The target is a STAS domain-containing protein from Candidatus Marinimicrobia. The site considered here is a mostly helical surface with both charged and nonpolar side chains.

Target sequence: MVDFPFSLVKLDDVIVLRIGGYLDRRGIKHLREILLENYADIETPIVVNFSNGEPNSLLVAVFFEILDIRNKDLKKIAFTNLDEPVRRALEATGILSFCTVYVSEAEARGMNR

Starting antibody Fv: VH: EVQLQESGPSLVKPSQTLSLTCSVTGDSIRRGFWSWIRKFPGNKLEYMGYILGGGGTLYHPSLKSRISITRDTSKNQYYLQLNSVTTEDTATYYCARNSLSYWGQGTSVTVSS VL: DIVLTQSPATLSVTPGDSVSLSCRASQSVDDELHWYQQKSHESPRLLIKYTKYLQSGIPSRFSGSGSGTDFTLSINSVETEDFGMYFCQQSYDQPWTFGGGTKLEIK

This is the structural model for those sequences.
């Protein structure tokens, strides 16, 4: 069982969420709690780095729920470091149709001014 | 300001196919989860299934052989098709966005000879 | 399927009273328990997601608590606009299921 590997940190004018593996149900719950408890105070974009991560439907659902609560366009969420299998999986959910995909975190951090 | 509105016939004969439309304004159906729920006489609610913005679906196991949820992103509409209906399918049908945060007004459907 | 049992079936109160509505699950749903309100001739409205998080626009007199199998929706100082049906719903396992509802009515 993988210990719970994600980090959420503010860098420059964005919040970076780094996914470091597969988030099981407990991990998804923990991420959701952090985002929901702090969502009203977060007006900055979120950059999701999947370089070591594996998407699943529960994780994607968290992002859609956050956007619902904030009544915000998906323009506030961006993805980075997507290898091809991960990209295809995220495309099936529809989330990438309205999100920016960057090559790296450094590129994504330049978008929030 | 997201709005969902159901439309379709109010009366369907047994063994026919029930076809409903959900028209969405204020958001794009290309992202998120788009659900159908029904409420039977006696206030029993049943979650029927969803379609993702990317096209994938999930159906209630008891309905899987009869249900189809589809979409037309150019019209910003998604659809319910329920085959081989019986009087037990008489209900008010609702469409809803994502984690059921926004619901349509509902459309009453009676299955009767 | 996970069965959600709501009690009481009907709760009669005077405006200003504080009330608690119960939802019990047949097996643990962790924190994946959500609450909806449905007034006469209206569609359901989401009140609370994941046990305790209020949906935007819902008055702070609503709150939720619980975990696992036992959950409570609380309304502090019921207002006349609060009368109607209340449903719980779980999203822990497919199929997602709803409780049978509690009717909150004026005494």
């Amino acid at each position: 069982m993988v210990d719970f590997p994600f980090s959420l940190v503010k860098l420059d004018d964005v919040i970076v969420l780094r996914i470091g593996g597969y988030l099981d149900r407990r991990g998804i719950k923990h991420l959701r709690e952090i985002l929901l408890e702090n969502y009203a105070d977060i007006e900055t974009p979120i950059v999701v780095n999947f370089s070591n991560g594996e998407p699943n439907s529960l994780l994607v659902a968290v992002f859609f729920e956050i956007l619902d609560i904030r009544n915000k366009d998906l323009k506030k969420i961006a993805f980075t470091n997507l290898d091809e299998p991960v990209r295809r999986a995220l495309e099936a959910t529809g989330i990438l149709s309205f999100c920016t995909v960057y090559v790296s975190e450094a590129e994504a951090r330049g978008m929030n001014r | 300001e997201v709005q969902l509105q159901e439309s379709g016939p109010s009366l369907v004969k047994p063994s026919q196919t029930l076809s409903l439309t959900c028209s969405v304004t204020g958001d794009s159906i290309r992202r998120g989860f788009w659900s159908w729920i029904r409420k039977f006489p006696g206030n029993k609610l049943e979650y029927m299934g969803y379609i993702l913005g990317g096209g994938g679906t999930l159906y209630h196991p008891s309905l899987k052989s009869r249900i189809s949820i589809t979409r037309d992103t150019s019209k910003n509409q998604y659809y319910l098709q329920l085959n081989s209906v019986t009087t037990e399918d008489t209900a008010t049908y609702y469409c809803a966005r994502n984690s059921l945060s926004y619901w349509g007004q509902g459309t009453s459907v009676t299955v009767s000879s | 399927d996970i069965v959600l049992t709501q009690s009481p079936a009907t709760l009669s109160v005077t405006p200003g009273d504080s009330v608690s509505l119960s939802c019990r699950a047949s097996q643990s749903v962790d924190d994946e328990l959500h609450w909806y309100q449905q007034k006469s001739h209206e569609s359901p409205r989401l009140l609370i997601k994941y046990t305790k998080y209020l949906q935007s626009g819902i008055p702070s007199r609503f709150s939720g608590s619980g975990s696992g199998t036992d959950f409570t929706l609380s309304i502090n100082s019921v207002e006349t606009e609060d009368f109607g049906m209340y449903f719980c719903q779980q999203s822990y396992d497919q199929p997602w299921t709803f409780g049978g509802g509690t009717k909150l009515e004026i005494k």

All structures and binding outcomes here were computed, not measured in an assay. Numbering is sequential along each chain. Antibody residues are marked heavy or light, and unmarked residues are the target's.

## Step 1: Across the heavy loops

Heavy R30T, L52N, G54A and N98L were made in the starting design, which had no reliable placement on the target. The result was a loss of predicted affinity. The variant could not be placed either, so contacts offered no explanation.

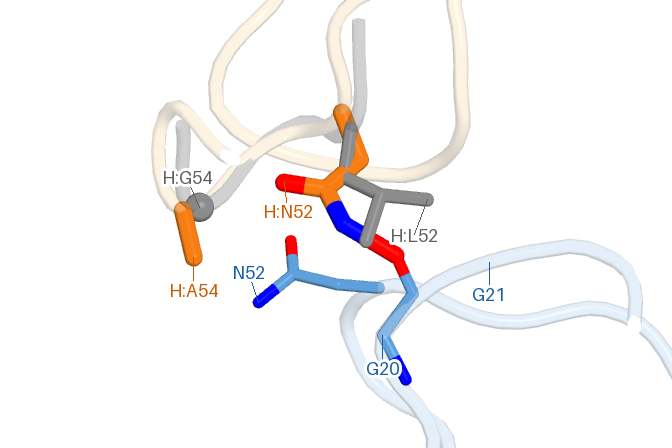
Heavy L52N and G54A near target Gly20, Gly21 and Asn52 (blue), with old side chains gray, new ones orange and the old binder laid onto the new pose. Dashes in these pictures mark polar contacts in a single prediction; the text goes by what most predictions agree on, which may be fewer bonds.

## Step 2: Heavy 31, 56, 58 and light 93

Heavy R31Y, G56I and L58I came with light D93N, again with no trustworthy prior contacts. Relative to the start, they weakened the predicted interaction. The pose remained uncertain, and the starting design stayed.

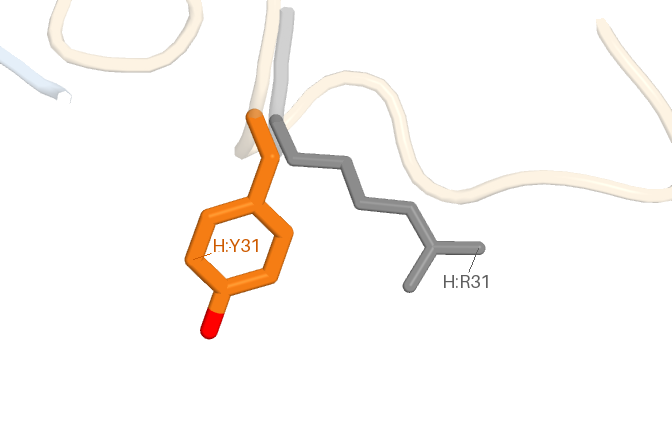
Heavy R31Y, with the old binder laid onto the new pose and no target residue close enough to draw.

## Step 3: Heavy 31

Heavy R31A cut a CDR-H1 arginine, whose contacts were unknown, down to alanine. Carrying it, the binder improved in predicted binding and became the best design so far. A credible pose emerged, with heavy Ala31 against Phe64, Gly94 and Phe98. A methyl group probably suited this nonpolar patch better than a long, charged side chain.

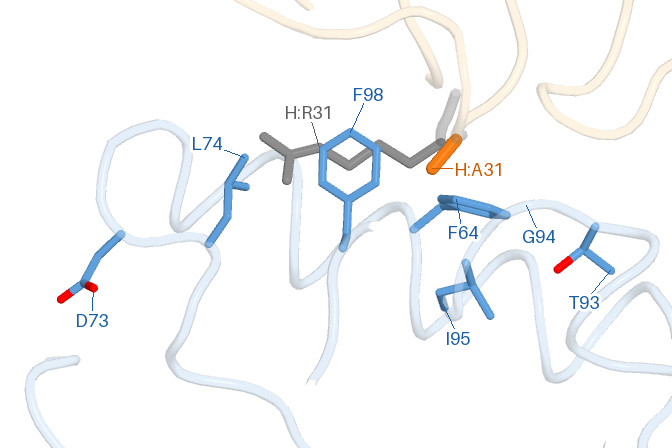
Heavy R31A beside target Phe64, Gly94 and Phe98.

## Step 4: Light 92

Light Y92H replaced a CDR-L3 tyrosine that lay against Arg25 and hydrogen-bonded to it through the backbone. Predicted affinity fell, and the substitution was set aside. The pose became uncertain, perhaps because the smaller ring supported Arg25 less well in this design.

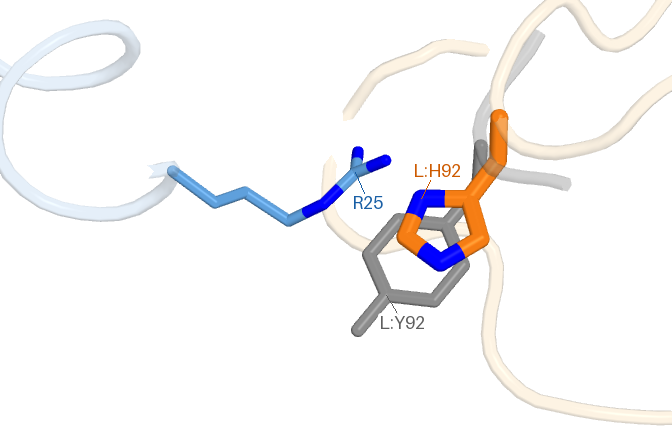
Light Y92H beside target Arg25.

## Step 5: CDR-H1 and light 92

Heavy D27P, S28P and A31V came with light Y92L. Heavy Asp27 had no steady partner, heavy Ser28 and Ala31 met Phe98, and light Tyr92 met Arg25. Against the best design so far, the predicted interaction was far weaker. No dependable pose remained; adjacent prolines may have distorted CDR-H1, though their effect was not isolated.

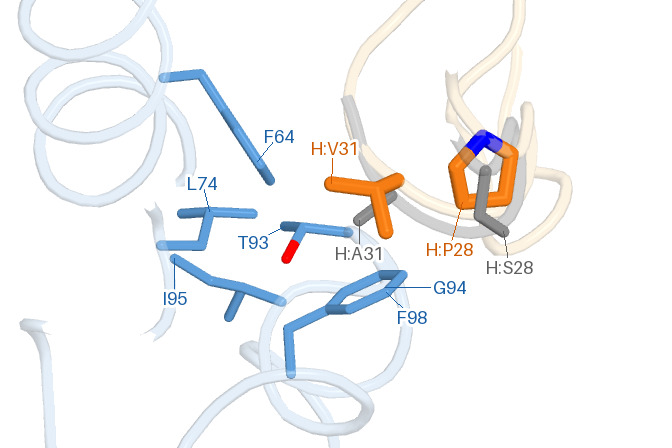
Heavy A31V and S28P near target Phe64, Gly94 and Phe98.

## Step 6: Heavy 31 and 52

Heavy A31Y and L52F put aromatic rings in place of the alanine on the nonpolar patch and a leucine that grazed Thr93. The binder was impaired in predicted binding. Its placement was unclear, and crowding at heavy 31 was one possible cause.

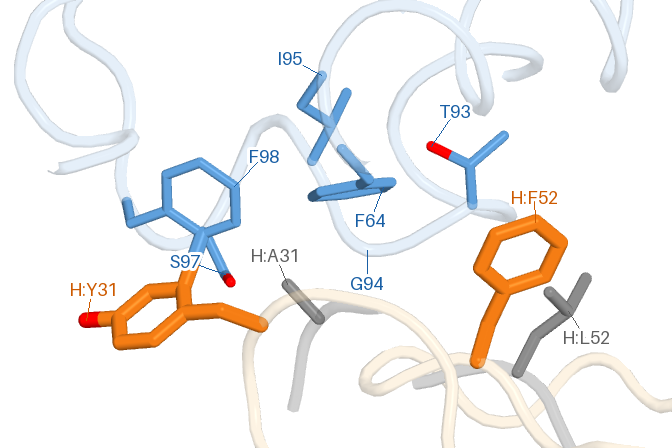
Heavy A31Y and L52F near target Phe64, Thr93 and Phe98.

## Step 7: CDR-H1 and CDR-H3

This step combined heavy S28Y, R30K, N98W and S99Q. Heavy Ser28 touched Phe98 and heavy Arg30 brushed it, while heavy Asn98 and Ser99 hydrogen-bonded to Asp68 and Glu65, respectively. Predicted affinity dropped sharply, leaving no reliable pose. Larger CDR-H3 side chains may have disrupted those close polar contacts.

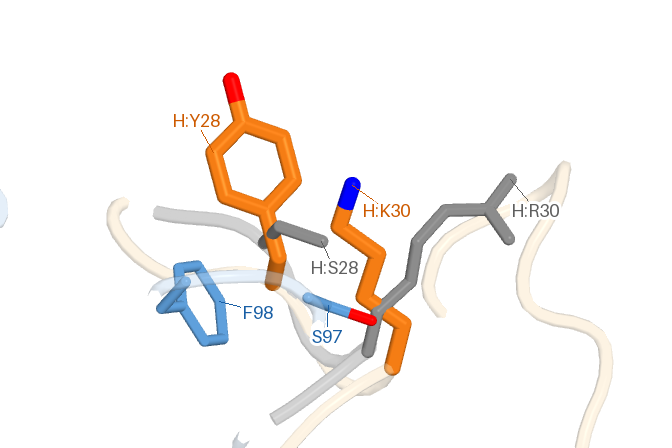
Heavy R30K and S28Y near target Ser97 and Phe98.

## Step 8: CDR-L1 and CDR-L2

Light D30L, D31Y, K52H and Y53R were made together. The first three replaced salt-bridge partners of Lys29, Arg32 and Glu37, respectively; light Tyr53 lay on Leu36 and hydrogen-bonded to Glu37. The modelled interaction became far weaker. The pose was unresolved, plausibly because charge pairing along this helix was lost.

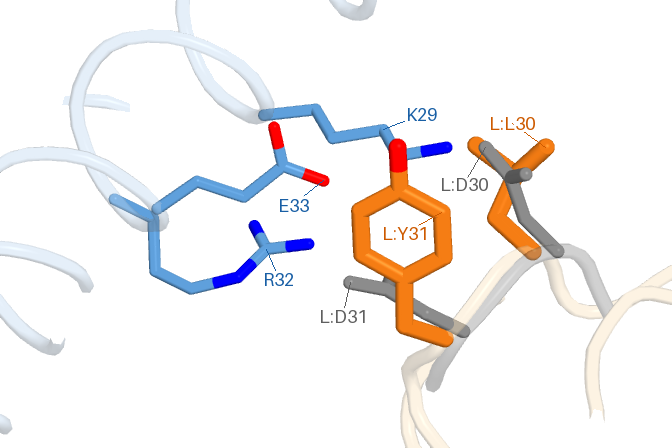
Light D31Y and D30L near target Lys29, Arg32 and Glu33, with the variant laid onto the earlier pose.

## Step 9: Heavy 33 and the light chain

Heavy F33Y joined light K49I, Y53L and Y92E. Heavy Phe33 rested on Phe64, light Lys49 skimmed Glu65 and Asp68, and light Tyr53 and Tyr92 engaged Glu37 and Arg25. The binder was greatly impaired in predicted binding. With no trustworthy pose, the cause was uncertain, though losing both light-chain rings may have contributed.

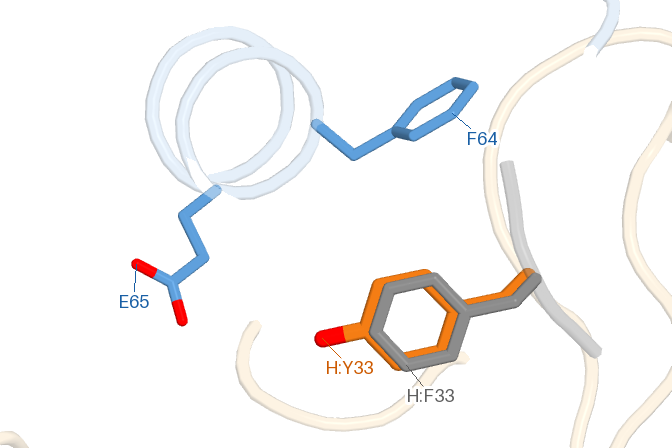
Heavy F33Y near target Phe64 and Glu65, with the variant laid onto the earlier pose.

## Step 10: Heavy 52, 99, 101 and light 92

Heavy L52I, S99D and S101N accompanied light Y92F. Heavy Leu52 grazed Thr93, heavy Ser99 and Ser101 hydrogen-bonded to Glu65 and Asp68, and light Tyr92 met Arg25. The loss in predicted affinity was large. The variant had no clear placement; its new aspartate may have repelled Glu65.

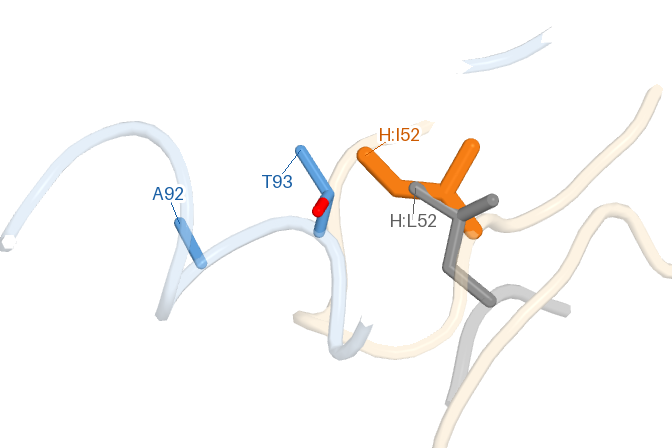
Heavy L52I beside target Ala92 and Thr93.

## Step 11: Heavy 33, 97, 101 and light 53

Heavy F33I, R97M and S101T came with light Y53S. Heavy Arg97 formed a salt bridge with Asp68, which heavy Ser101 also engaged, while the two aromatic residues covered Phe64, Leu36 and Glu37. The predicted interaction was far weaker. Removing a charge pair and two rings could explain this, but the pose was too uncertain to tell.

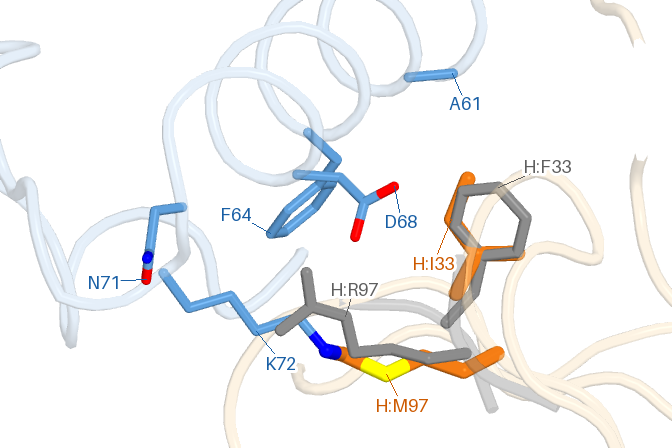
Heavy F33I and R97M near target Ala61, Phe64 and Asp68.

## Step 12: Light 55 and 92

Light Q55K and Y92H were added to the best design so far, which still carried only heavy R31A. Light Gln55 had no steady contact, and light Tyr92 met Arg25. The binder improved in predicted binding, and both substitutions were kept.

Light Lys55 lay against Ile69 and hydrogen-bonded to Asn71 and the Asp68 backbone, while light His92 preserved the Arg25 contacts. Heavy Ser99 gained packing against Glu65, as did heavy Ser101 and Tyr102 against Asp68. Since light Y92H alone had lost ground in step 4, the lysine probably drove the gain, its long side chain bringing a hydrogen-bond donor to the end of the target helix.

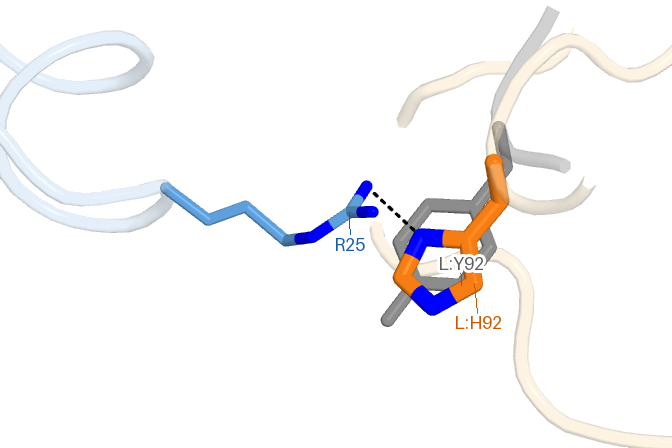
Light Y92H beside target Arg25.

## Step 13: Heavy 53 and 54

Heavy G53I and G54L replaced two CDR-H2 glycines, the first grazing Thr93 and the second sharing a backbone hydrogen bond with Ala92. Predicted affinity declined. Heavy Ile53 reached Val60, Phe64 and Thr93, and heavy Leu54 met Thr93, but the Ala92 bond disappeared.

The light chain gained polar contacts with Glu65 and Arg32, yet light Asp31 lost its Arg32 salt bridge and light Ser56 a bond to Ile69. The added bulk may have shifted the whole binder.

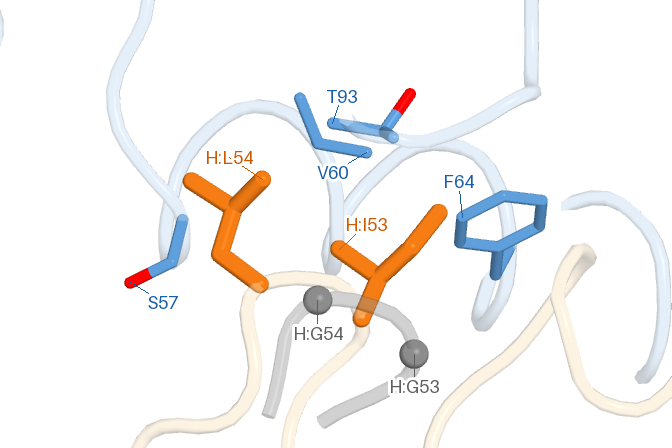
Heavy G53I and G54L near target Val60, Phe64 and Thr93, with the old binder laid onto the new pose.

## Step 14: Heavy 52 and light 50

Heavy L52R was paired with light Y50F. Heavy Leu52 just reached Ala92; light Tyr50 lay against Arg32 and Glu65, hydrogen-bonding to the latter. The pair made the predicted interaction far weaker, with no reliable pose. The missing hydroxyl, a new charge near the nonpolar patch, or both could have been responsible.

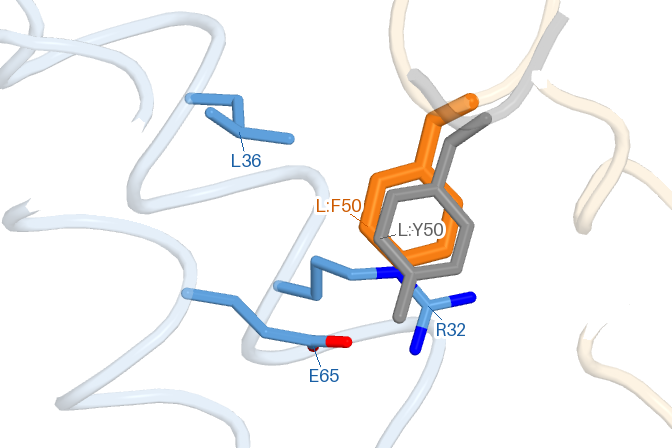
Light Y50F near target Arg32, Leu36 and Glu65, with the variant laid onto the earlier pose.

## Step 15: Heavy 33, 52, 54 and light 56

Heavy F33Y, L52F and G54D came with light S56T. Heavy Phe33 touched Phe64, heavy Leu52 and Gly54 were at Ala92, and light Ser56 bonded to Ile69 while touching Arg70 and Asn71. Carrying all four, the binder improved in predicted binding and became the best design so far.

Heavy Phe52 took over the Phe64 contact as heavy Tyr33 moved onto Ala61. Heavy Asp54 kept the Ala92 backbone bond, and light Thr56 retained the serine's contacts while adding a backbone hydrogen bond to Asn71. Fuller aromatic packing may have helped, but no substitution was isolated. Both new rings had appeared separately in unsuccessful combinations, so those failures had not ruled them out.

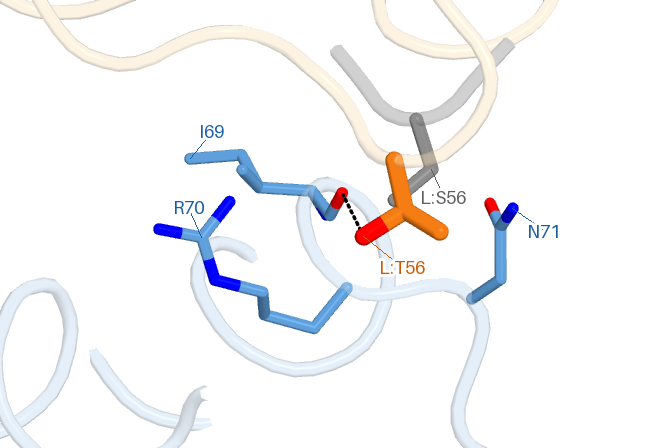
Light S56T beside target Ile69, Arg70 and Asn71.

## Step 16: Heavy 31, 98, 99 and light 93

Heavy A31R, N98L and S99N joined light D93T. Heavy Ala31 sat against Phe64 and Phe98, heavy Asn98 and Ser99 bonded to Asp68 and Glu65, and light Asp93 had no steady partner. Predicted affinity fell steeply.

Heavy Arg31 only skimmed the surface around Gly94, heavy Leu98 and light Thr93 held no steady contact, and heavy Asn99 touched Phe64 instead of Glu65. Light Lys52 gained a salt bridge to Glu37, but heavy Ser101 and Tyr102 lost their packing against Asp68. Loosening both the nonpolar and acidic contacts probably explained the loss.

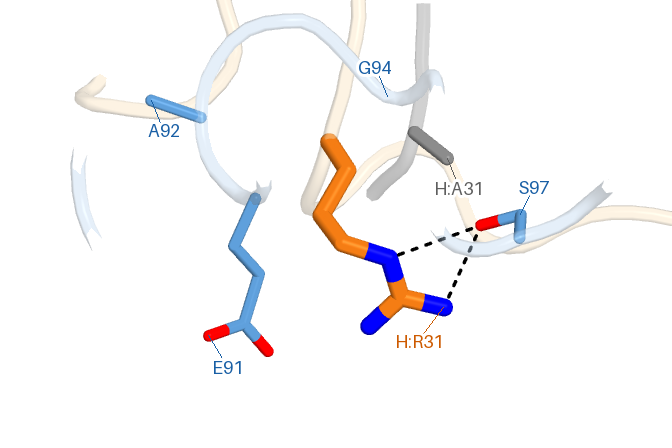
Heavy A31R near target Glu91, Ala92, Gly94 and Ser97, with the old binder laid onto the new pose.

## Step 17: Heavy 99 and light 94

Heavy S99G removed a serine hydrogen-bonded to Glu65, and light Q94H changed a residue without steady contacts. The predicted interaction was neither clearly stronger nor weaker, and the pair was not kept. Heavy Gly99 scarcely reached Glu65, and light His94 found no partner. New packing by heavy Tyr33 on Glu65 and heavy Phe52 on Ala61 may have compensated.

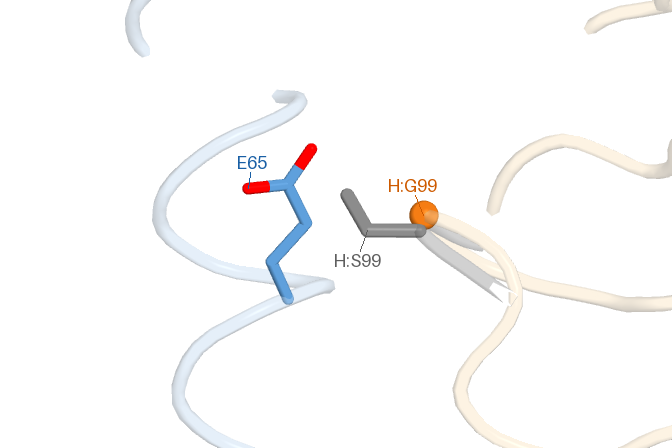
Heavy S99G beside target Glu65.

## The resulting design

The best design overall came from step 15, carrying heavy R31A, F33Y, L52F and G54D with light Q55K, S56T and Y92H. Its predicted binding was far better than the starting design's, with moderate confidence in the interface.

Final sequence: VH: EVQLQESGPSLVKPSQTLSLTCSVTGDSIRAGYWSWIRKFPGNKLEYMGYIFGDGGTLYHPSLKSRISITRDTSKNQYYLQLNSVTTEDTATYYCARNSLSYWGQGTSVTVSS VL: DIVLTQSPATLSVTPGDSVSLSCRASQSVDDELHWYQQKSHESPRLLIKYTKYLKTGIPSRFSGSGSGTDFTLSINSVETEDFGMYFCQQSHDQPWTFGGGTKLEIK

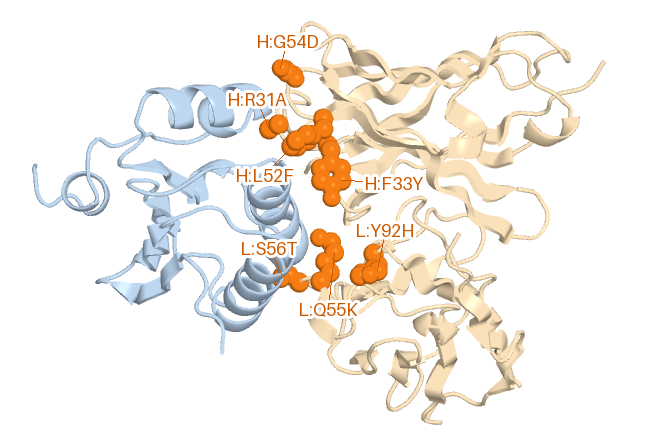
The final complex, with the target pale blue, the binder pale orange and side chains changed from the start as orange spheres.

At the Phe64 and Phe98 patch, the predictions favored a small nonpolar residue at heavy 31, where alanine gave the only gain from a lone substitution. Nearby, on evidence from combined changes, they favored aromatics at heavy 33 and 52 and a heavy 54 backbone able to reach Ala92. Around Glu65 and Asp68, they favored positive charge and hydrogen-bond donors, supplied by heavy Arg97, heavy Asn98 and light Tyr50, with small residues at heavy 99 and 101.

Elsewhere, the favored arrangement placed light Lys55 and Thr56 at Ile69 and Asn71, light Tyr53 on Leu36 and Glu37, and acidic light Asp30 and Glu32 opposite Lys29 and Arg25. Light His92 also bonded to Arg25, but was favored only alongside light Lys55. The predictions disfavored variants with bulk at heavy 31 or at heavy 53 and 54 together, those with a hydrophobic residue at heavy 98, and those that stripped the light chain of its salt bridges or CDR-L2 tyrosines.